User: The target is the phage integrase N-terminal SAM-like domain-containing protein from Actinomycetes, possibly just one domain of it.

Target sequence: METILLAPSASLPVEDRLHLAIAAYLARYKDLSRKHAATDLRAFVSWCQERGLQPLQAQRPHIELYVRWMQEQARYKPSTVSRRLSVVIGFFRTCVIDGVLEHSPADYVRRPHVPPESPTLA

Starting binder: MSSKKEHIKFLKEILKMAEKYYKKLEKEYKIAQKSSNSKNKKKILKKLMKGVKRVIKSLKKELKELEKQ

Folding the sequences together gives this model.
Amino acid sequence: METILLAPSASLPVEDRLHLAIAAYLARYKDLSRKHAATDLRAFVSWCQERGLQPLQAQRPHIELYVRWMQEQARYKPSTVSRRLSVVIGFFRTCVIDGVLEHSPADYVRRPHVPPESPTLA
Amino acid sequence: MSSKKEHIKFLKEILKMAEKYYKKLEKEYKIAQKSSNSKNKKKILKKLMKGVKRVIKSLKKELKELEKQ
Repeated sequence: METILLAPSASLPVEDRLHLAIAAYLARYKDLSRKHAATDLRAFVSWCQERGLQPLQAQRPHIELYVRWMQEQARYKPSTVSRRLSVVIGFFRTCVIDGVLEHSPADYVRRPHVPPESPTLA
Repeated sequence: MSSKKEHIKFLKEILKMAEKYYKKLEKEYKIAQKSSNSKNKKKILKKLMKGVKRVIKSLKKELKELEKQ
């Protein structure tokens, strides 16, 4: 059965398709992580908008540029970079599951190294 | 535009689409109830409808708090 939950999105304006896809993604989260995921997705959407890039049209090099921007220009901690990248990866995977995209542009993006936290010093 | 104004605008747009999505899921659930060939589809739709309803409630609460400040 090919009843695609987001199938009508093809007739929507591009921004409405994006926000519908985000709403569908957030619906799969529970608890506090939903609020954090929305914040992390807004950061990605804003980064795209500043560069004239439609988020649903992003390609793997754009996602790799986003990672480098977070590291080198925004200077986020490695753990924050990793978390925000994980949300972007999950978002695009949900877009494939829901039929919004055929392929995820985030597949095979190299994850930045996150040093382990130092043990608590007693 | 301030970072807070941009966040409020973002949440409002997601809320609008979440409400539209919930109505679509209700229609799909009603169709699935009339069909006897996919019990798994009904279960998936019901679970997703619960999630979308939680998102709508959470977004409304967050927007109310943000707009008070």

Advisor: Every structure and every effect on binding described here comes from computation, not experiment.

User: If G51D/R54N were the only difference from the starting binder, would predicted binding stay the same?

Advisor: No, it would decrease. On the binder's second helix, N54 removes a positive charge near target R34 but hardly touches that residue, while D51 loses glycine's faint contact with target A27. Binder Y21 also leaves target A24. Relieving the charge clash evidently isn't enough, and the starting design remains the incumbent.

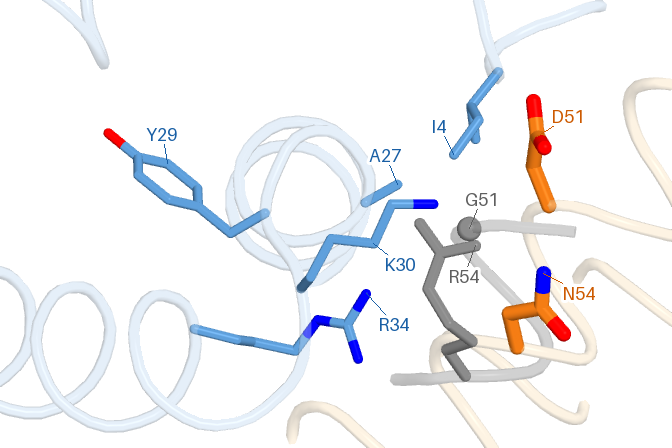
Binder replacements G51D/R54N near target A27 and R34, with old side chains gray, new ones orange and target residues blue. Each close-up shows one of several predicted models, with close polar atoms joined by dashes; the text goes by what most predictions agree on, which may be fewer bonds.

User: Does E13K/K24W outperform the incumbent?

Advisor: Yes, its predicted binding is far better. Both positions lie on the first helix. K13 keeps the glutamate's packing against target H19 and adds a salt bridge to target E15. Where K24 met only P8, the broad tryptophan ring covers L6, A7 and P8 of the target's loop, and binder Y21 gains a hydrogen bond to the L6 backbone. Charge pairing and nonpolar coverage may both contribute. This candidate becomes the incumbent.

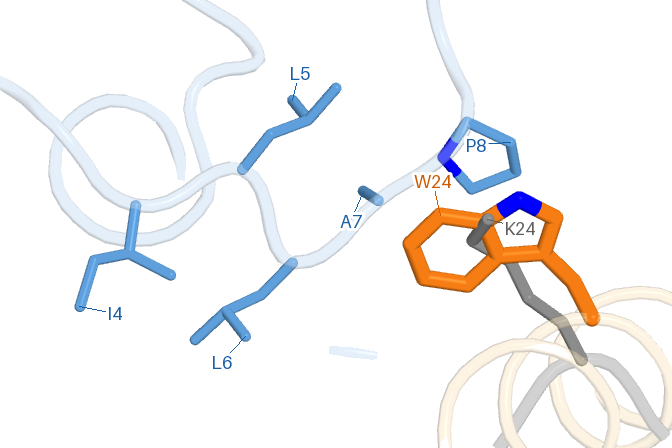
Binder replacement K24W beside target L6, A7 and P8.

User: Would you keep I14V/V55L or drop it?

Advisor: Keep it; predicted binding improves. The smaller V14 still rests on target I22 and A23 but gives up L26. On the second helix, the longer L55 retains target L26 and A27 and reaches A23 and R34 too. Binder F10 also picks up target H19. The pair may share this largely nonpolar patch more comfortably, and both replacements join the incumbent.

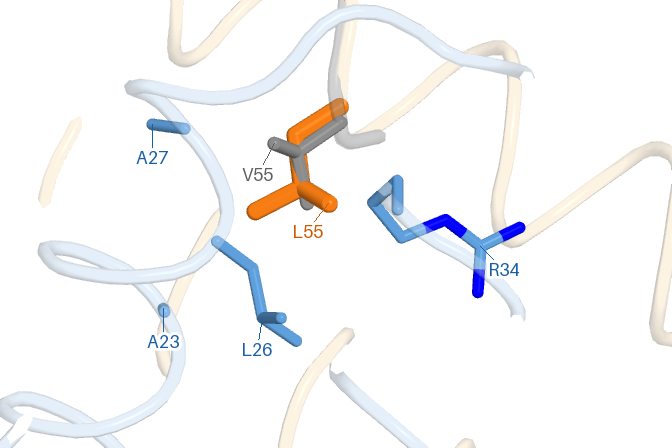
Binder replacement V55L with target A23, L26, A27 and R34.

User: Quick check on L45Y/V52F: gain, loss, or wash?

Advisor: A predicted wash. Binder position 45 has no lasting target contact with either side chain. V52 only grazes target A27, whereas F52 lies across A23, A24 and A27, but binder Y21 loses A24. The new ring may simply trade one contact for another, and the incumbent stays.

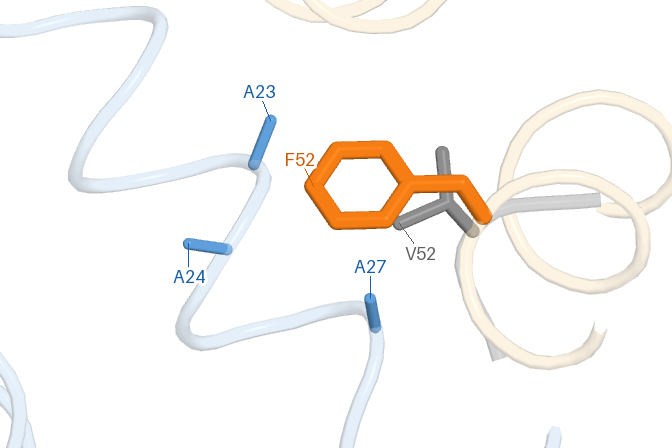
Binder replacement V52F against target A23, A24 and A27.

User: Would L48N/S58D leave predicted binding unchanged?

Advisor: Yes, essentially. Binder position 48 swaps a glancing contact with target R28 for one with I4. S58 hydrogen-bonds to target R34, while D58 only brushes D31 and R34, forming no salt bridge. That hydrogen bond appears dispensable here. Neither replacement is adopted.

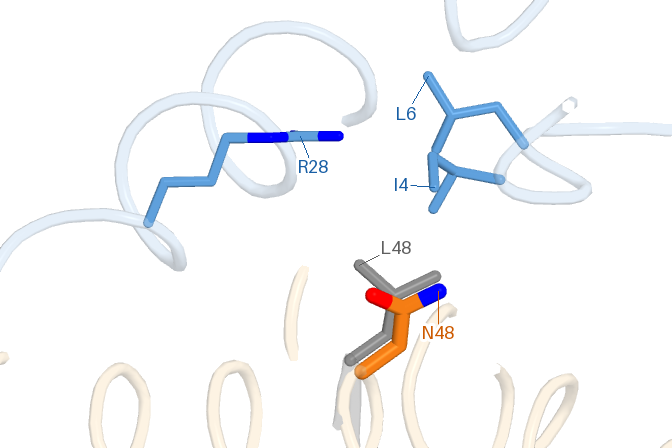
Binder replacement L48N near target I4, L6 and R28.

User: Does M17V/A18Q beat the incumbent?

Advisor: No, it is predicted to underperform. Binder M17 stretches across target L12, D16, H19 and L20, and the shorter valine misses L12. Q18, like the alanine, makes only light contact. Binder F10, V14 and Y21 lose target H19, I22 and A24 respectively. Looser packing along the first helix probably outweighs gains elsewhere, including a salt bridge from binder E65 to target K35.

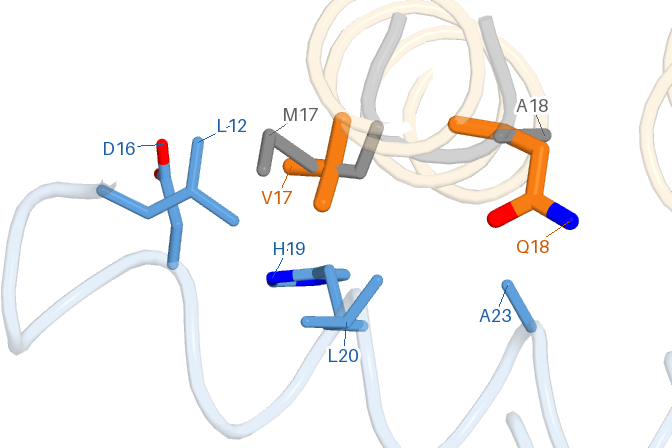
Binder replacements M17V/A18Q with target L12, D16, H19, L20 and A23.

User: Keep or drop A18L/G51A?

Advisor: Drop it; predicted binding suffers badly. L18 presses against target A23, which the alanine only skimmed, and A51 loses glycine's slight touch on target A27. Binder F10 and Y21 again let go of target H19 and A24. Extra bulk at these small positions may disturb how the helices settle, though the contacts don't fully explain so large a loss.

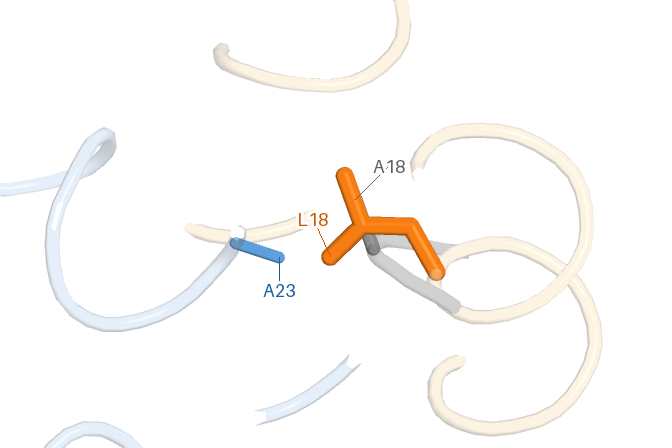
Binder replacement A18L next to target A23.

User: Is H7Q/V52F a gain, a loss, or a wash?

Advisor: A wash, by prediction. Near the start of the first helix, glutamine both hydrogen-bonds to and packs against target R42, just as histidine does, so either polar side chain seems to serve. F52 again covers target A23, A24 and A27 while binder Y21 loses A24. The incumbent holds.

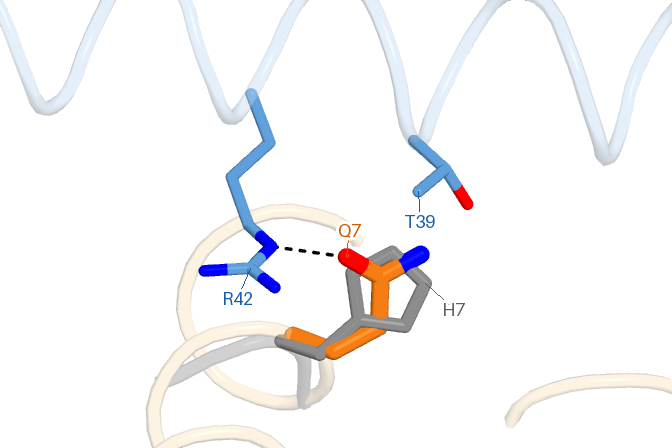
Binder replacement H7Q near target T39 and R42.

User: With V14I/V52S alone changed, would predicted binding hold steady?

Advisor: No, it would fall. I14 keeps target I22 and A23 and adds H19, but binder F10 loses H19. S52 skims target A27 as valine does. A polar serine may suit this nonpolar neighborhood poorly, but the two replacements' effects can't be separated.

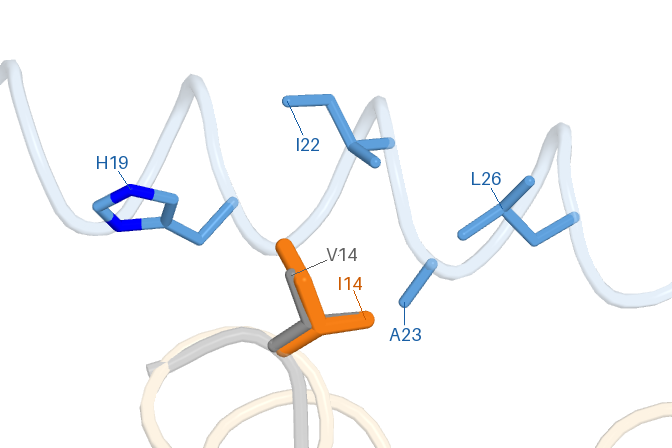
Binder replacement V14I among target H19, I22, A23 and L26.

User: Does N40E/L59I outperform the incumbent?

Advisor: No, they are predicted to perform alike. Binder position 40 has no persistent target contact before or after, and I59 brushes target R34 just as leucine does. With the interface effectively unchanged, the incumbent stays.

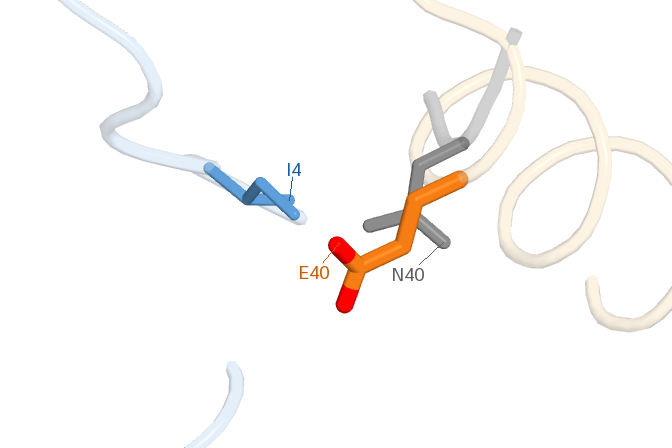
Binder replacement N40E, shown with target I4.

User: Would you hold on to F10D/W24F?

Advisor: I'd drop it; predicted binding weakens. Binder F10 nestles among target H19, I22, A38 and R42, whereas the short, charged aspartate merely grazes H19. F24 touches target L5 and P8 in place of tryptophan's A7 and P8. Binder S3 loses its hydrogen bond to target R42, and binder E62 loses target R34 and K35. Removing the ring at position 10 is the likelier cause, since an aromatic remains at 24.

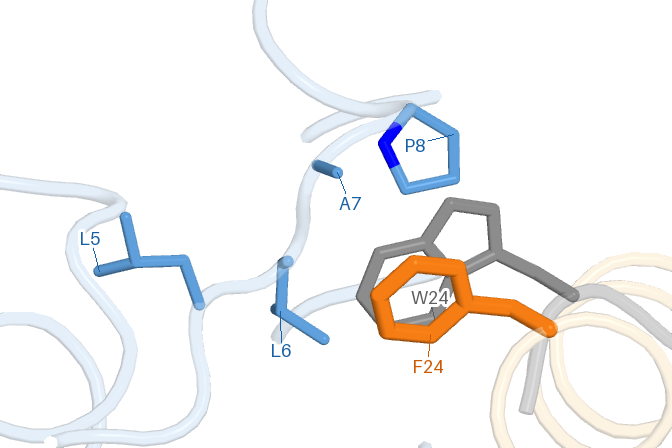
Binder replacement W24F along target L5, L6, A7 and P8.

User: Quick check on K41N/L59F: gain, loss, or wash?

Advisor: A predicted loss. N41 packs against target M1, where lysine only brushed I4. Position 59 exchanges a faint contact with target R34 for one with L26. Meanwhile binder S3, F10 and L55 lose target R42, H19 and A27 respectively, and binder R54 sits near the like-charged target R34. The cost seems to come indirectly, through disturbed neighbors.

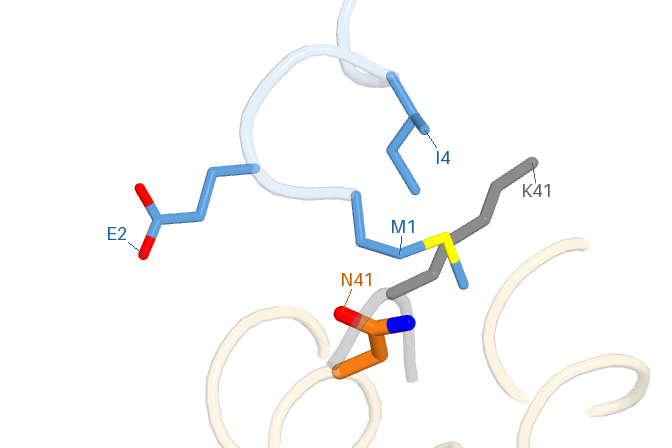
Binder replacement K41N near target M1, E2 and I4.

User: If only K13E/M17E differed, would predicted binding stay the same?

Advisor: No, it would decrease. E13 still packs on target H19 but forfeits the salt bridge to E15. E17 loses methionine's contacts with target L12 and L20 and brings a negative charge close to D16. A patch that is both acidic and hydrophobic is plausibly a poor home for these glutamates.

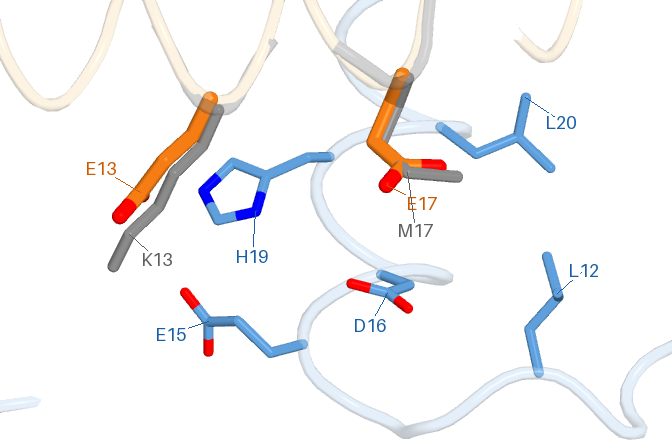
Binder replacements K13E/M17E facing target L12, E15, D16, H19 and L20.

User: Does M17Y/S58R do better than the incumbent?

Advisor: No, it is predicted to do far worse. Y17 hydrogen-bonds to target D16 and retains H19 and L20, but misses L12. R58 gives up serine's hydrogen bond to target R34 and only grazes K30. Binder L55 and E62 also lose their hold on R34, and binder S3 loses target R42. A rigid ring may fit less well than flexible methionine, and arginine may be unwelcome near these basic target residues.

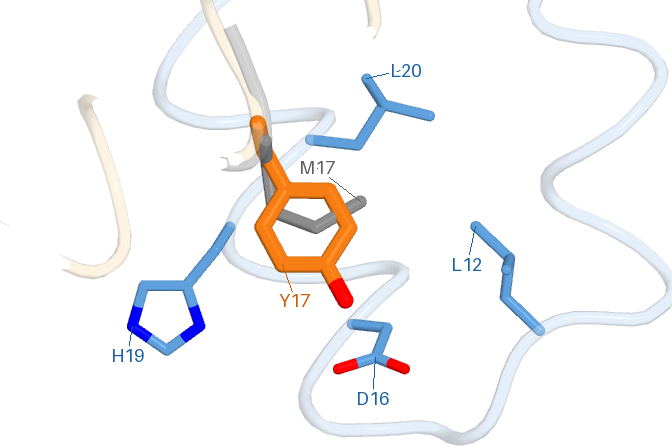
Binder replacement M17Y with target L12, D16, H19 and L20.

User: Keep or drop K41R/G51D?

Advisor: Either way; predicted binding doesn't shift, so the incumbent stays. R41 packs on target I4 and D51 on target A27, firming up previously faint contacts to no evident benefit. D51 is tolerated here, which hints that R54N mattered in the earlier loss, although the partner replacement and the background both differ.

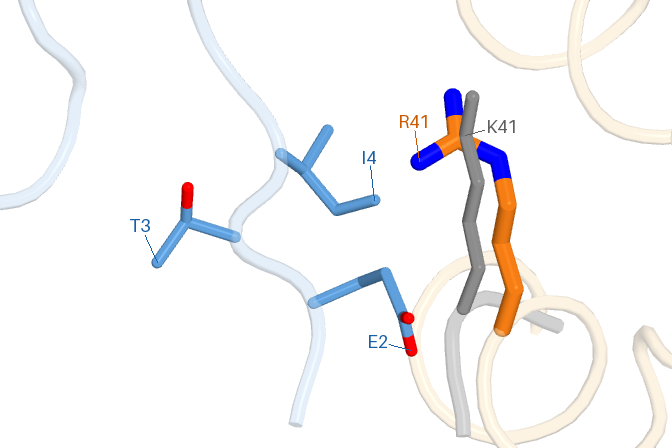
Binder replacement K41R beside target E2, T3 and I4.

User: And L59K/E62R: gain, loss, or wash?

Advisor: A large predicted loss. Binder E62 forms a salt bridge with target R34 and packs on K35, and L59 brushes R34. Neither new side chain keeps a stable target contact. The binder shifts position, losing the hydrogen bonds from its S3 and H7 to target R42 and V14's packing on target I22. Repulsion from the target's basic patch is a likely explanation.

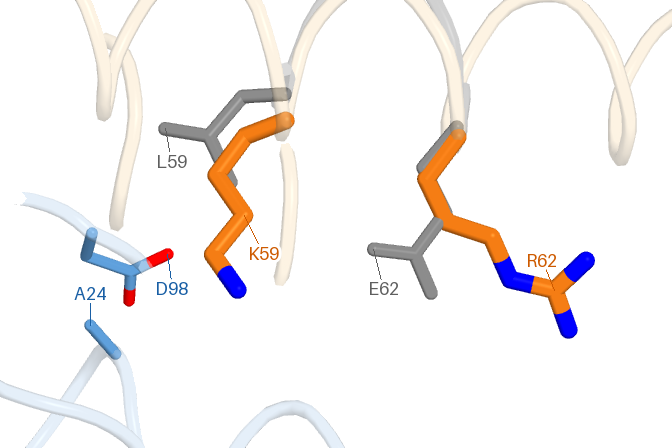
Binder replacements L59K/E62R with target A24 and D98, the old binder overlaid on the new pose.

User: Would V14I/W24F leave predicted binding where it is?

Advisor: Yes, about the same. I14 adds target L26 to valine's I22 and A23, while F24 keeps target A7 but loses P8. Unless their effects cancel, both conservative replacements are tolerated, which points toward V52S and F10D in the earlier losses. The incumbent stays.

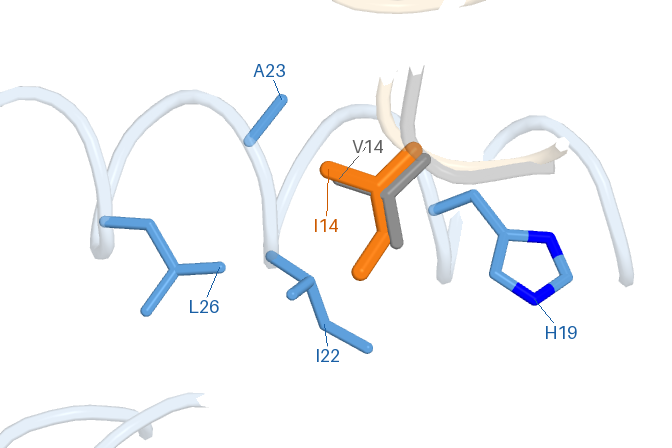
Binder replacement V14I with target H19, I22, A23 and L26.

User: Which design comes out best, and what does this target want?

Advisor: The best carries E13K/I14V/K24W/V55L. It is predicted to bind far better than the start, with a confidently modelled interface.

Final binder: MSSKKEHIKFLKKVLKMAEKYYKWLEKEYKIAQKSSNSKNKKKILKKLMKGVKRLIKSLKKELKELEKQ

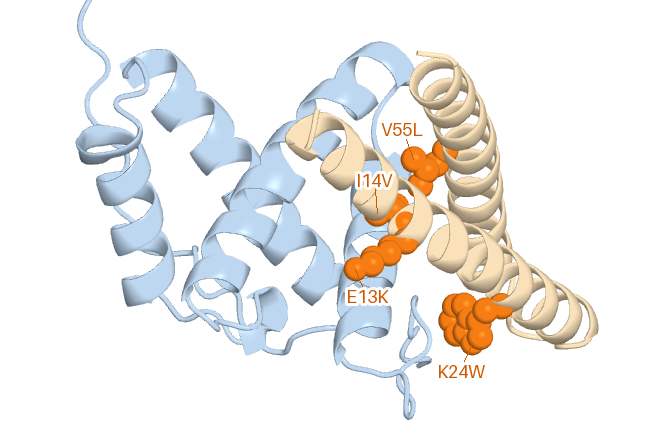
The final complex, with the target pale blue, the binder pale orange and side chains that differ from the start as orange spheres.

The predictions favor a nonpolar center with complementary charges at its edges, though replacements came in pairs, so individual roles are inferred. On the binder's first helix, they favor aromatic F10 among target H19, I22, A38 and R42, valine or isoleucine at 14 against target I22 and A23, and flexible M17 reaching target L12 and L20. Binder Y21 lies on target L6, L20 and A24, and an aromatic at 24 covers the loop around target A7 and P8. On the second helix, L55 spans target A23, L26, A27 and R34.

Around that center, they favor positive K13 opposite target E15, negative E62 by target R34 and K35, and hydrogen-bonding side chains at binder 3 and 7 for target R42. Extra contacts from binder 41 or 52 bring no predicted gain. The changes to avoid are acidic residues at binder 10, 13 or 17, other departures from M17, added bulk at 18, and positive charges at 58, 59 or 62, near the target's basic patch.